The target is lactoylglutathione lyase from the Bacteroidota/Chlorobiota group, or possibly one domain of it. The binding site spans a helix carrying Q83, Y86, E87 and T90, and a neighbouring stretch of loop and strand that includes K93, E96, V100, E101 and V108.

Target sequence: METLFILYVKDQNSSSLMYEKLLRIKPHLHVPGMTEFMLNEKTKLGLMPESGIAKILSNKTKHPADGNGIPRAEVYLYVKDIQEYYERATELKLTEVSGVEKRSWGDVACYFADPDGHIITFASK

The binder is a nanobody of 123 residues, starting as: EVQLLESGGGEVQPGGSLRLSCAASGFTYRIRVMSWYRQAPGKQREWVSVIFDSGYTEYAESVKGRFTISRDNAKNTLYLQMSSLRAEDTAVYYCVRRVQVEVDGTKEVVPYWGQGTLVTVKP

This is the structural model for those sequences.
Amino acid sequence: METLFILYVKDQNSSSLMYEKLLRIKPHLHVPGMTEFMLNEKTKLGLMPESGIAKILSNKTKHPADGNGIPRAEVYLYVKDIQEYYERATELKLTEVSGVEKRSWGDVACYFADPDGHIITFASK
Amino acid sequence: EVQLLESGGGEVQPGGSLRLSCAASGFTYRIRVMSWYRQAPGKQREWVSVIFDSGYTEYAESVKGRFTISRDNAKNTLYLQMSSLRAEDTAVYYCVRRVQVEVDGTKEVVPYWGQGTLVTVKP
Repeated sequence: METLFILYVKDQNSSSLMYEKLLRIKPHLHVPGMTEFMLNEKTKLGLMPESGIAKILSNKTKHPADGNGIPRAEVYLYVKDIQEYYERATELKLTEVSGVEKRSWGDVACYFADPDGHIITFASK
Repeated sequence: EVQLLESGGGEVQPGGSLRLSCAASGFTYRIRVMSWYRQAPGKQREWVSVIFDSGYTEYAESVKGRFTISRDNAKNTLYLQMSSLRAEDTAVYYCVRRVQVEVDGTKEVVPYWGQGTLVTVKP
């Protein structure tokens, strides 16, 4: 099974630049309507404009913009040097939701919100 | 007025020990992270160690097992205990305090840097 996990974003180009700097990964694909980052050989992170996906959903759901930063999912990334991701996230002015600490399930993790309110977690086992 | 003042630097023989201190004053912002960085002559500044407000610590691989970061919140002071010092540890050491500030209604985490203290490990 291969995975493309898509975040709906207000501004595709600004979010693409932010994730490129945050992850230090150049987009695998960057065209109007979709930006893709290869996280590994079977997993991609995608960015799609809210307005584009709203047309596909065609009022069968609430408009993606109605989420208005309410988190319903997170991208939980296991990384080698959590301190580096923490510093990059703060330099990019992402909102720190929860700082770096040992969590009850054993991971060390920190949580940030991107400009659209999507939760990005950097963790180490 | 915000101030960070490092001390405890000096000359030491290989294998020796030093304890660096960083006293902070004038901070009213919430402290998120305290770190040590160093810069050797002719090289780029590099991260050495960090302590987060949770108490979690990390170390650069080159110093792991030899350096210990700690803090005394009552004295508003950050420490770096250095042992088994090597010639490659010669550098100016900087303390850094990352604090939460509000900019145009948005909370940001920003760094404040000390002036540095020189550590010289003799050949």

All structures and outcomes here are computed predictions, and none comes from an assay. Numbering runs sequentially along each chain, without an antibody scheme. Each variant is built on the current lead, initially the starting design, and its changes carry forward only if it takes over.

With F52L/E58W/V109A, the binder is predicted to bind far less avidly. In the current lead, F52 of CDR2 rests against the target's Q83, Y86 and V100, E58 hydrogen-bonds to the backbone of that Q83, and V109 of CDR3 touches target T90. The variant cannot be placed reliably. Shrinking two packing residues while adding a bulky tryptophan may spoil the fit.

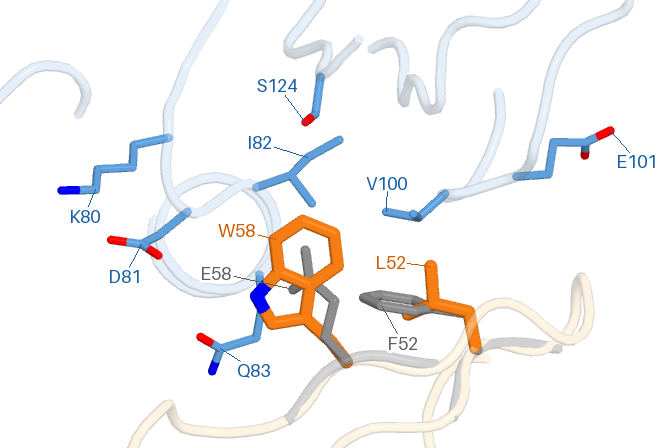
E58W and F52L laid onto the lead's pose, with old side chains gray, new ones orange, and target residues, including Q83 and V100, blue. The close-ups each come from a single predicted structure, whose polar contacts are dashed; a bond that most other predictions lack is treated as absent in the text.

If I had to sum up the prediction for R32K/E58D in a word, it'd be better. Lysine keeps the CDR1 salt bridge to target E96, while the shorter aspartate gives up the hydrogen bond to target Q83. That bond seems dispensable, though the contacts do not explain the gain. This variant becomes the current lead.

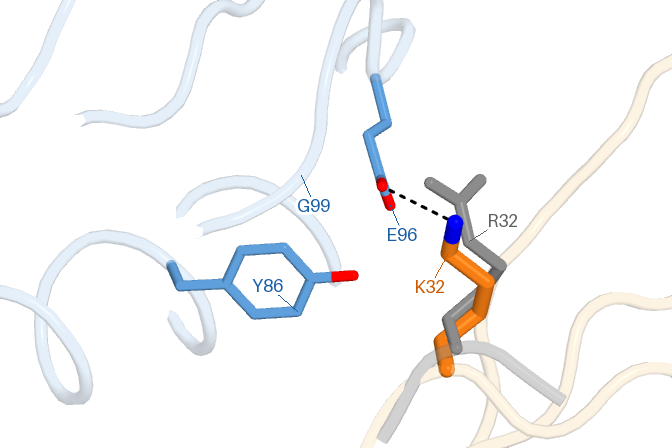
R32K beside target Y86, E96 and G99.

Swap in F52Y/T106R/E108I and the modelled binder ends up far weaker. The changes add a hydroxyl to the CDR2 ring, lengthen a CDR3 residue that had no steady partner, and remove the salt bridge from binder E108 to target K93. With no dependable pose to inspect, we cannot assign blame.

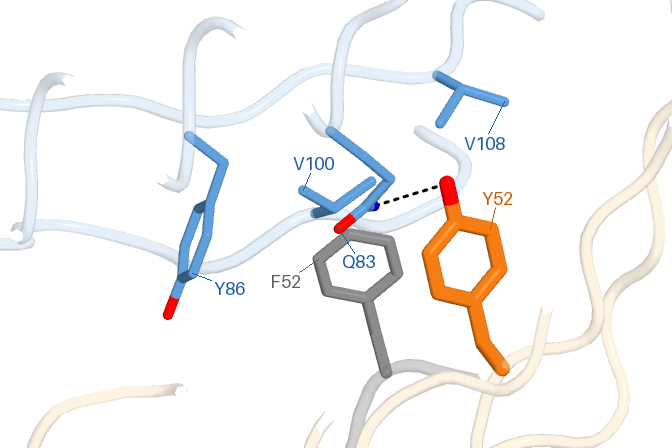
F52Y among target Q83, Y86 and V100.

The Y56F/R98K variant is expected to bind much worse. In the lead, Y56 of CDR2 lies on target V100 and V108, and R98 of CDR3 forms a salt bridge with target E87. Both changes look conservative, yet no convincing complex emerges. The tyrosine hydroxyl may matter, or arginine's reach and broad charged tip, or both.

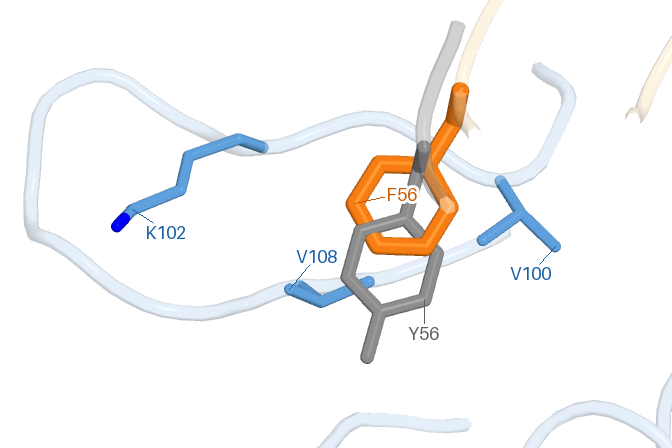
Y56F near target V100, K102 and V108.

When F52V/S54L/Y56F is introduced into the current lead, predicted binding declines sharply and the pose becomes uncertain. All three CDR2 residues normally meet target V100, with S54 hydrogen-bonding to its backbone and touching target E101. Leucine's side chain cannot make that bond, and valine covers less surface than phenylalanine, so this patch probably loosens.

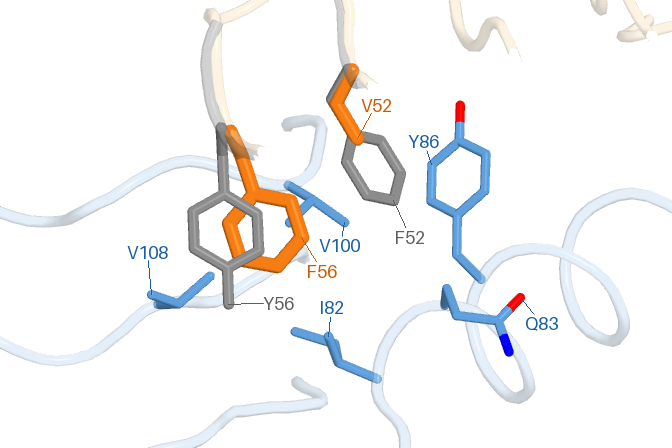
Y56F and F52V laid onto the lead's pose, by target Y86, V100 and V108.

Computation places V33I/F52W/V109Y far below the current lead. These binder positions all press on the target helix, 33 and 52 at Y86 and 109 at T90. Each side chain grows, so crowding is plausible, but there is no trustworthy pose to confirm it.

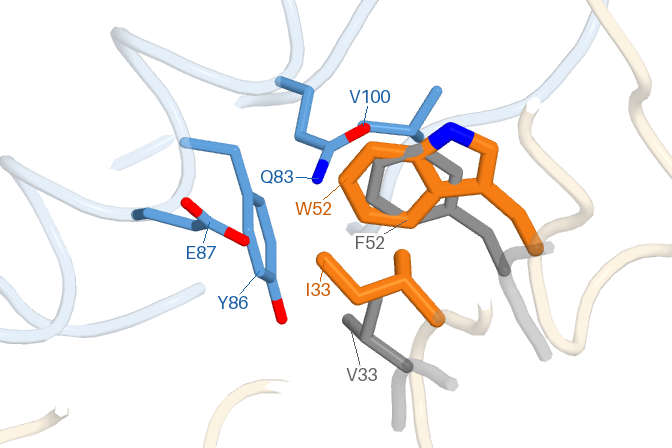
F52W and V33I with target Q83, Y86 and E87.

With V50Q/F52I/V109G, the binder is expected to hold the target much less avidly, and it finds no settled position. Binder V50, which sits against target Q83, turns larger and polar, position 52 loses its ring, and glycine leaves no side chain for target T90. Lost packing is a reasonable guess at the cause.

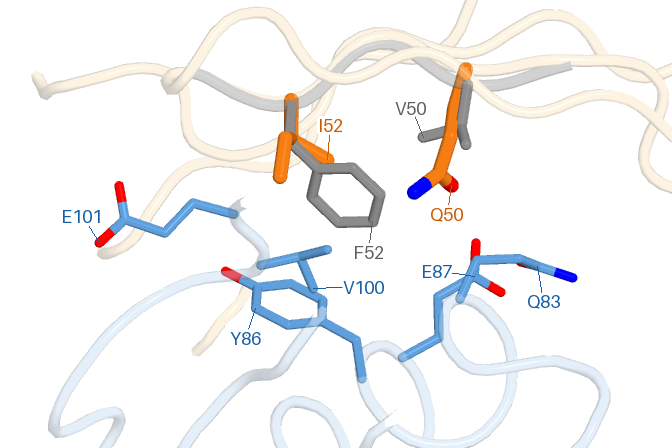
F52I and V50Q laid onto the lead's pose, near target Q83, Y86 and V100.

In brief, the prediction for K32H/R98D is much worse. The lead's K32 and R98 pair with target E96 and E87. Histidine is mostly uncharged, and aspartate would set one acid against another. The new arrangement is unresolved, but losing both salt bridges would account for the drop.

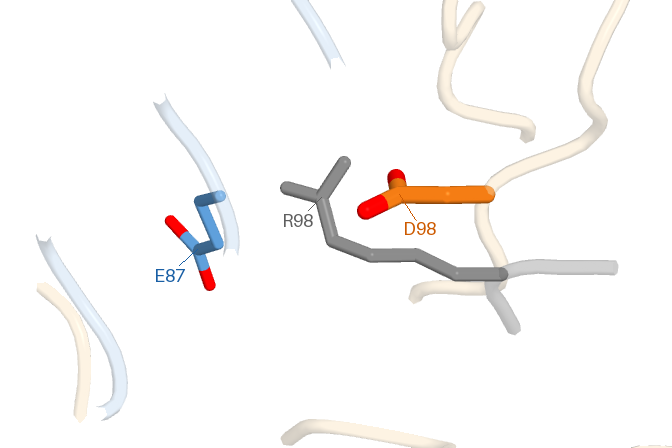
R98D laid onto the lead's pose, opposite target E87.

Swap in D58K/E108R and the result is a far weaker predicted binder, with no reliable placement. Binder D58 has no steady contact to lose, whereas E108 pairs with target K93. Reversing the latter charge could cause repulsion, although the reversal at 58 may contribute too.

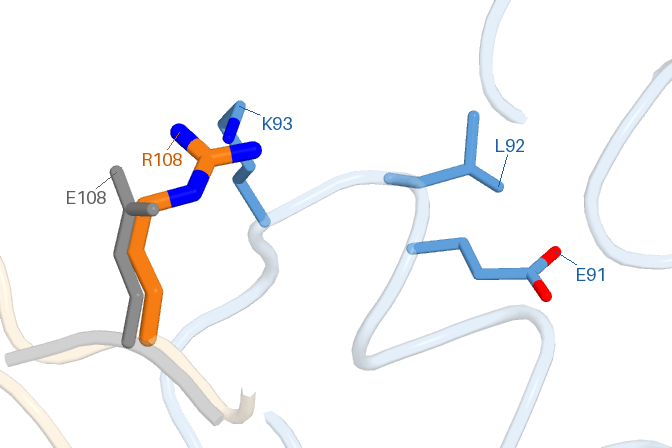
E108R laid onto the lead's pose, by target E91, L92 and K93.

The K32R/E108R variant binds worse, according to the prediction. Binder R32 keeps the salt bridge to target E96. Binder R108 still leans on target K93, but two positive charges now sit where a salt bridge was, which makes it the likelier culprit.

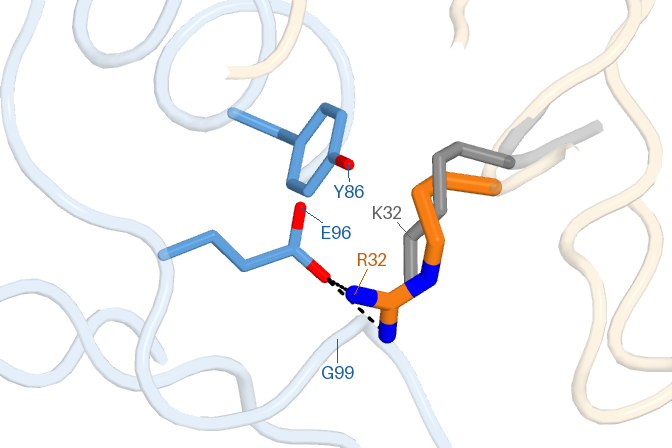
K32R beside target Y86, E96 and G99.

When Y56D/E108W enters the current lead, computed binding falls steeply and no clear pose remains. Aspartate would put a charge where an aromatic ring covered target V100 and V108, a poor match for two valines. Tryptophan trades the salt bridge to target K93 for considerable bulk. Either could hurt.

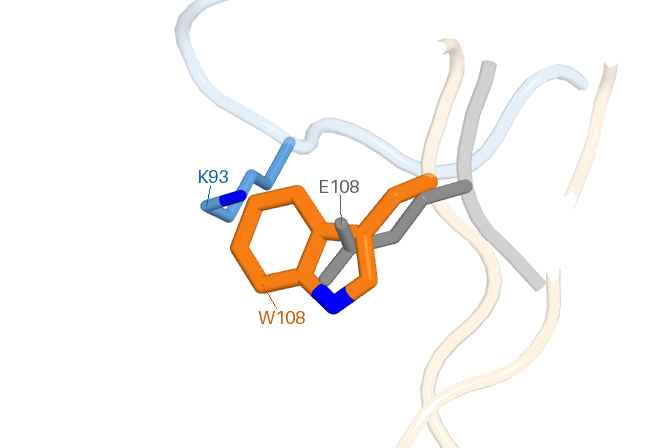
E108W laid onto the lead's pose, next to target K93.

Modelling ranks S54W/E108R far below the current lead, without a credible complex. Besides reversing the charge facing target K93, it replaces the small serine bonded to the backbone of target V100. Since E108R kept a pose alongside K32R, the large tryptophan probably adds trouble of its own.

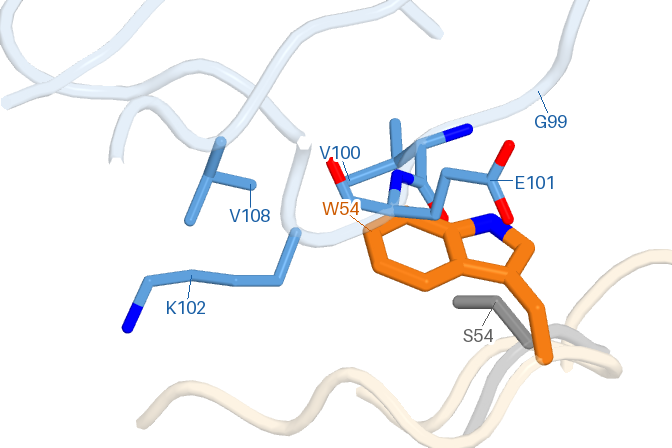
S54W laid onto the lead's pose, near target G99, V100 and E101.

With V33E/E108Q/V109T, the modelled binder may well bind less avidly. Binder E33 and T109 keep their packing and add hydrogen bonds to target Q83 and E96, respectively. However, Q108 touches target K93 without a salt bridge, and binder F52 loses contact with target Q83. The new bonds may not repay these losses and the cost of taking polar groups out of water.

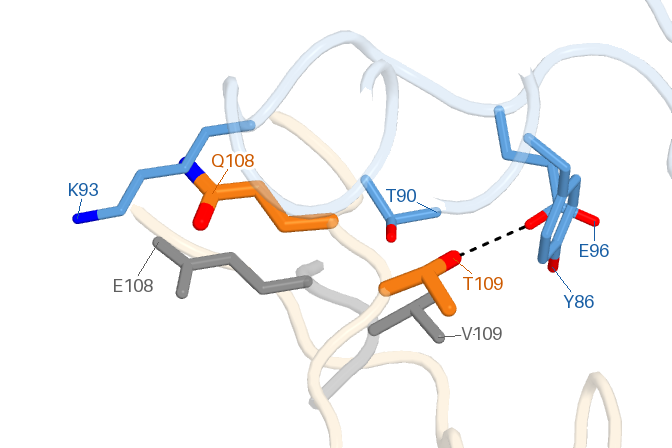
V109T and E108Q with target T90, K93 and E96.

In a word, the prediction for T106R/E108I is better. Where threonine had no steady partner, binder R106 hydrogen-bonds to target T95 and the backbone of K93. Binder I108 loses the salt bridge but still packs against that lysine, whose long carbon chain can suit a nonpolar neighbour. Target E96 gains a backbone-to-backbone hydrogen bond with binder K107 and contact with binder V109, while binder F52 slips off target Q83. A closer CDR3 fit seems to outweigh the losses, and the pair carries forward in the current lead.

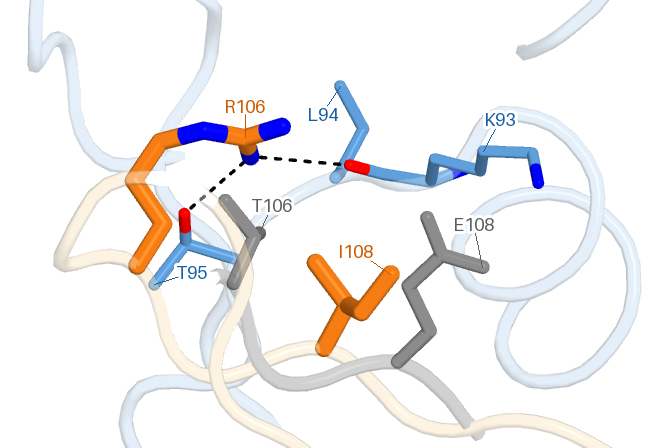
E108I and T106R along target K93, L94 and T95.

Swap in Y29Q/F52Y/D58S and the predicted binder ends up stronger, taking over as the current lead. Binder Y52 keeps the ring against target Y86 and V100 and adds a hydrogen bond to target Q83. Positions 29 and 58 make no steady contact before or after, so that bond is a tempting explanation. Yet F52Y/T106R/E108I fared very badly earlier, and this design differs from that one only by Y29Q/D58S. Tyrosine's value apparently depends on context, in a way the contacts do not explain.

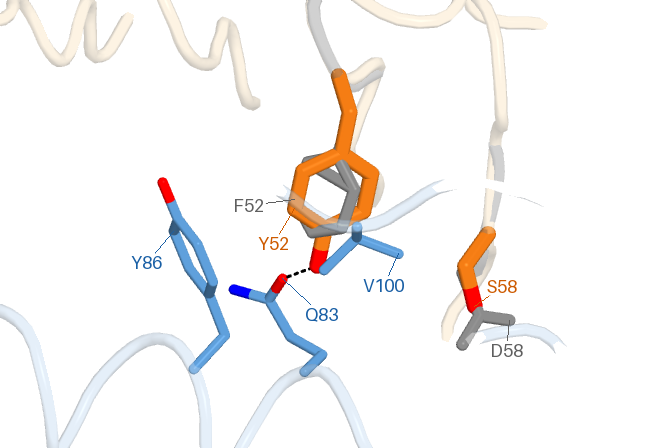
F52Y and D58S with target Q83, Y86 and V100.

This last variant is the best overall. It carries Y29Q/R32K/F52Y/E58S/T106R/E108I relative to the start and is predicted to bind far better, with a confidently modelled interface.

Final sequence: EVQLLESGGGEVQPGGSLRLSCAASGFTQRIKVMSWYRQAPGKQREWVSVIYDSGYTSYAESVKGRFTISRDNAKNTLYLQMSSLRAEDTAVYYCVRRVQVEVDGRKIVVPYWGQGTLVTVKP

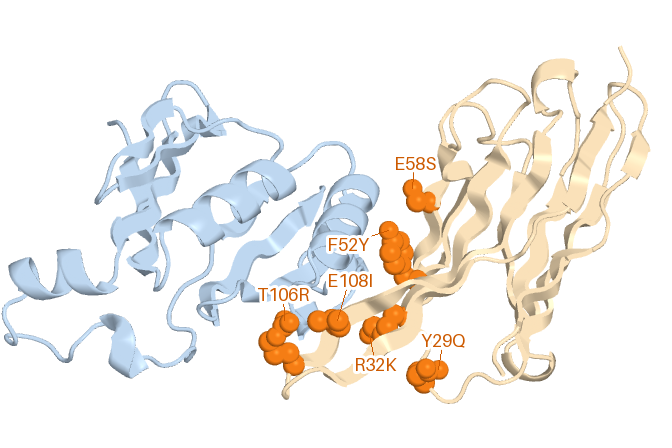
The whole final complex, with the target pale blue, the binder pale orange and side chains that differ from the start as orange spheres.

The predictions favor a binder with aromatic rings at 52 and 56 covering the target's Y86, V100 and V108, and a small hydrogen-bonding serine at 54. They favor positive side chains, K32 and R98, opposite target E96 and E87. Compact valines at binder positions 33, 50 and 109 fit against the helix, supported by framework Y37 and W47, which were never varied. In CDR3, arginine at 106 together with isoleucine at 108 suits the target stretch from K93 to E96.

The predictions disfavor a positive charge at binder position 108, an acid at 56 or 98, bulk at 54, and an aliphatic residue or tryptophan at 52. Each of these was tried alongside other changes, so the warnings are firmest for the combinations tested.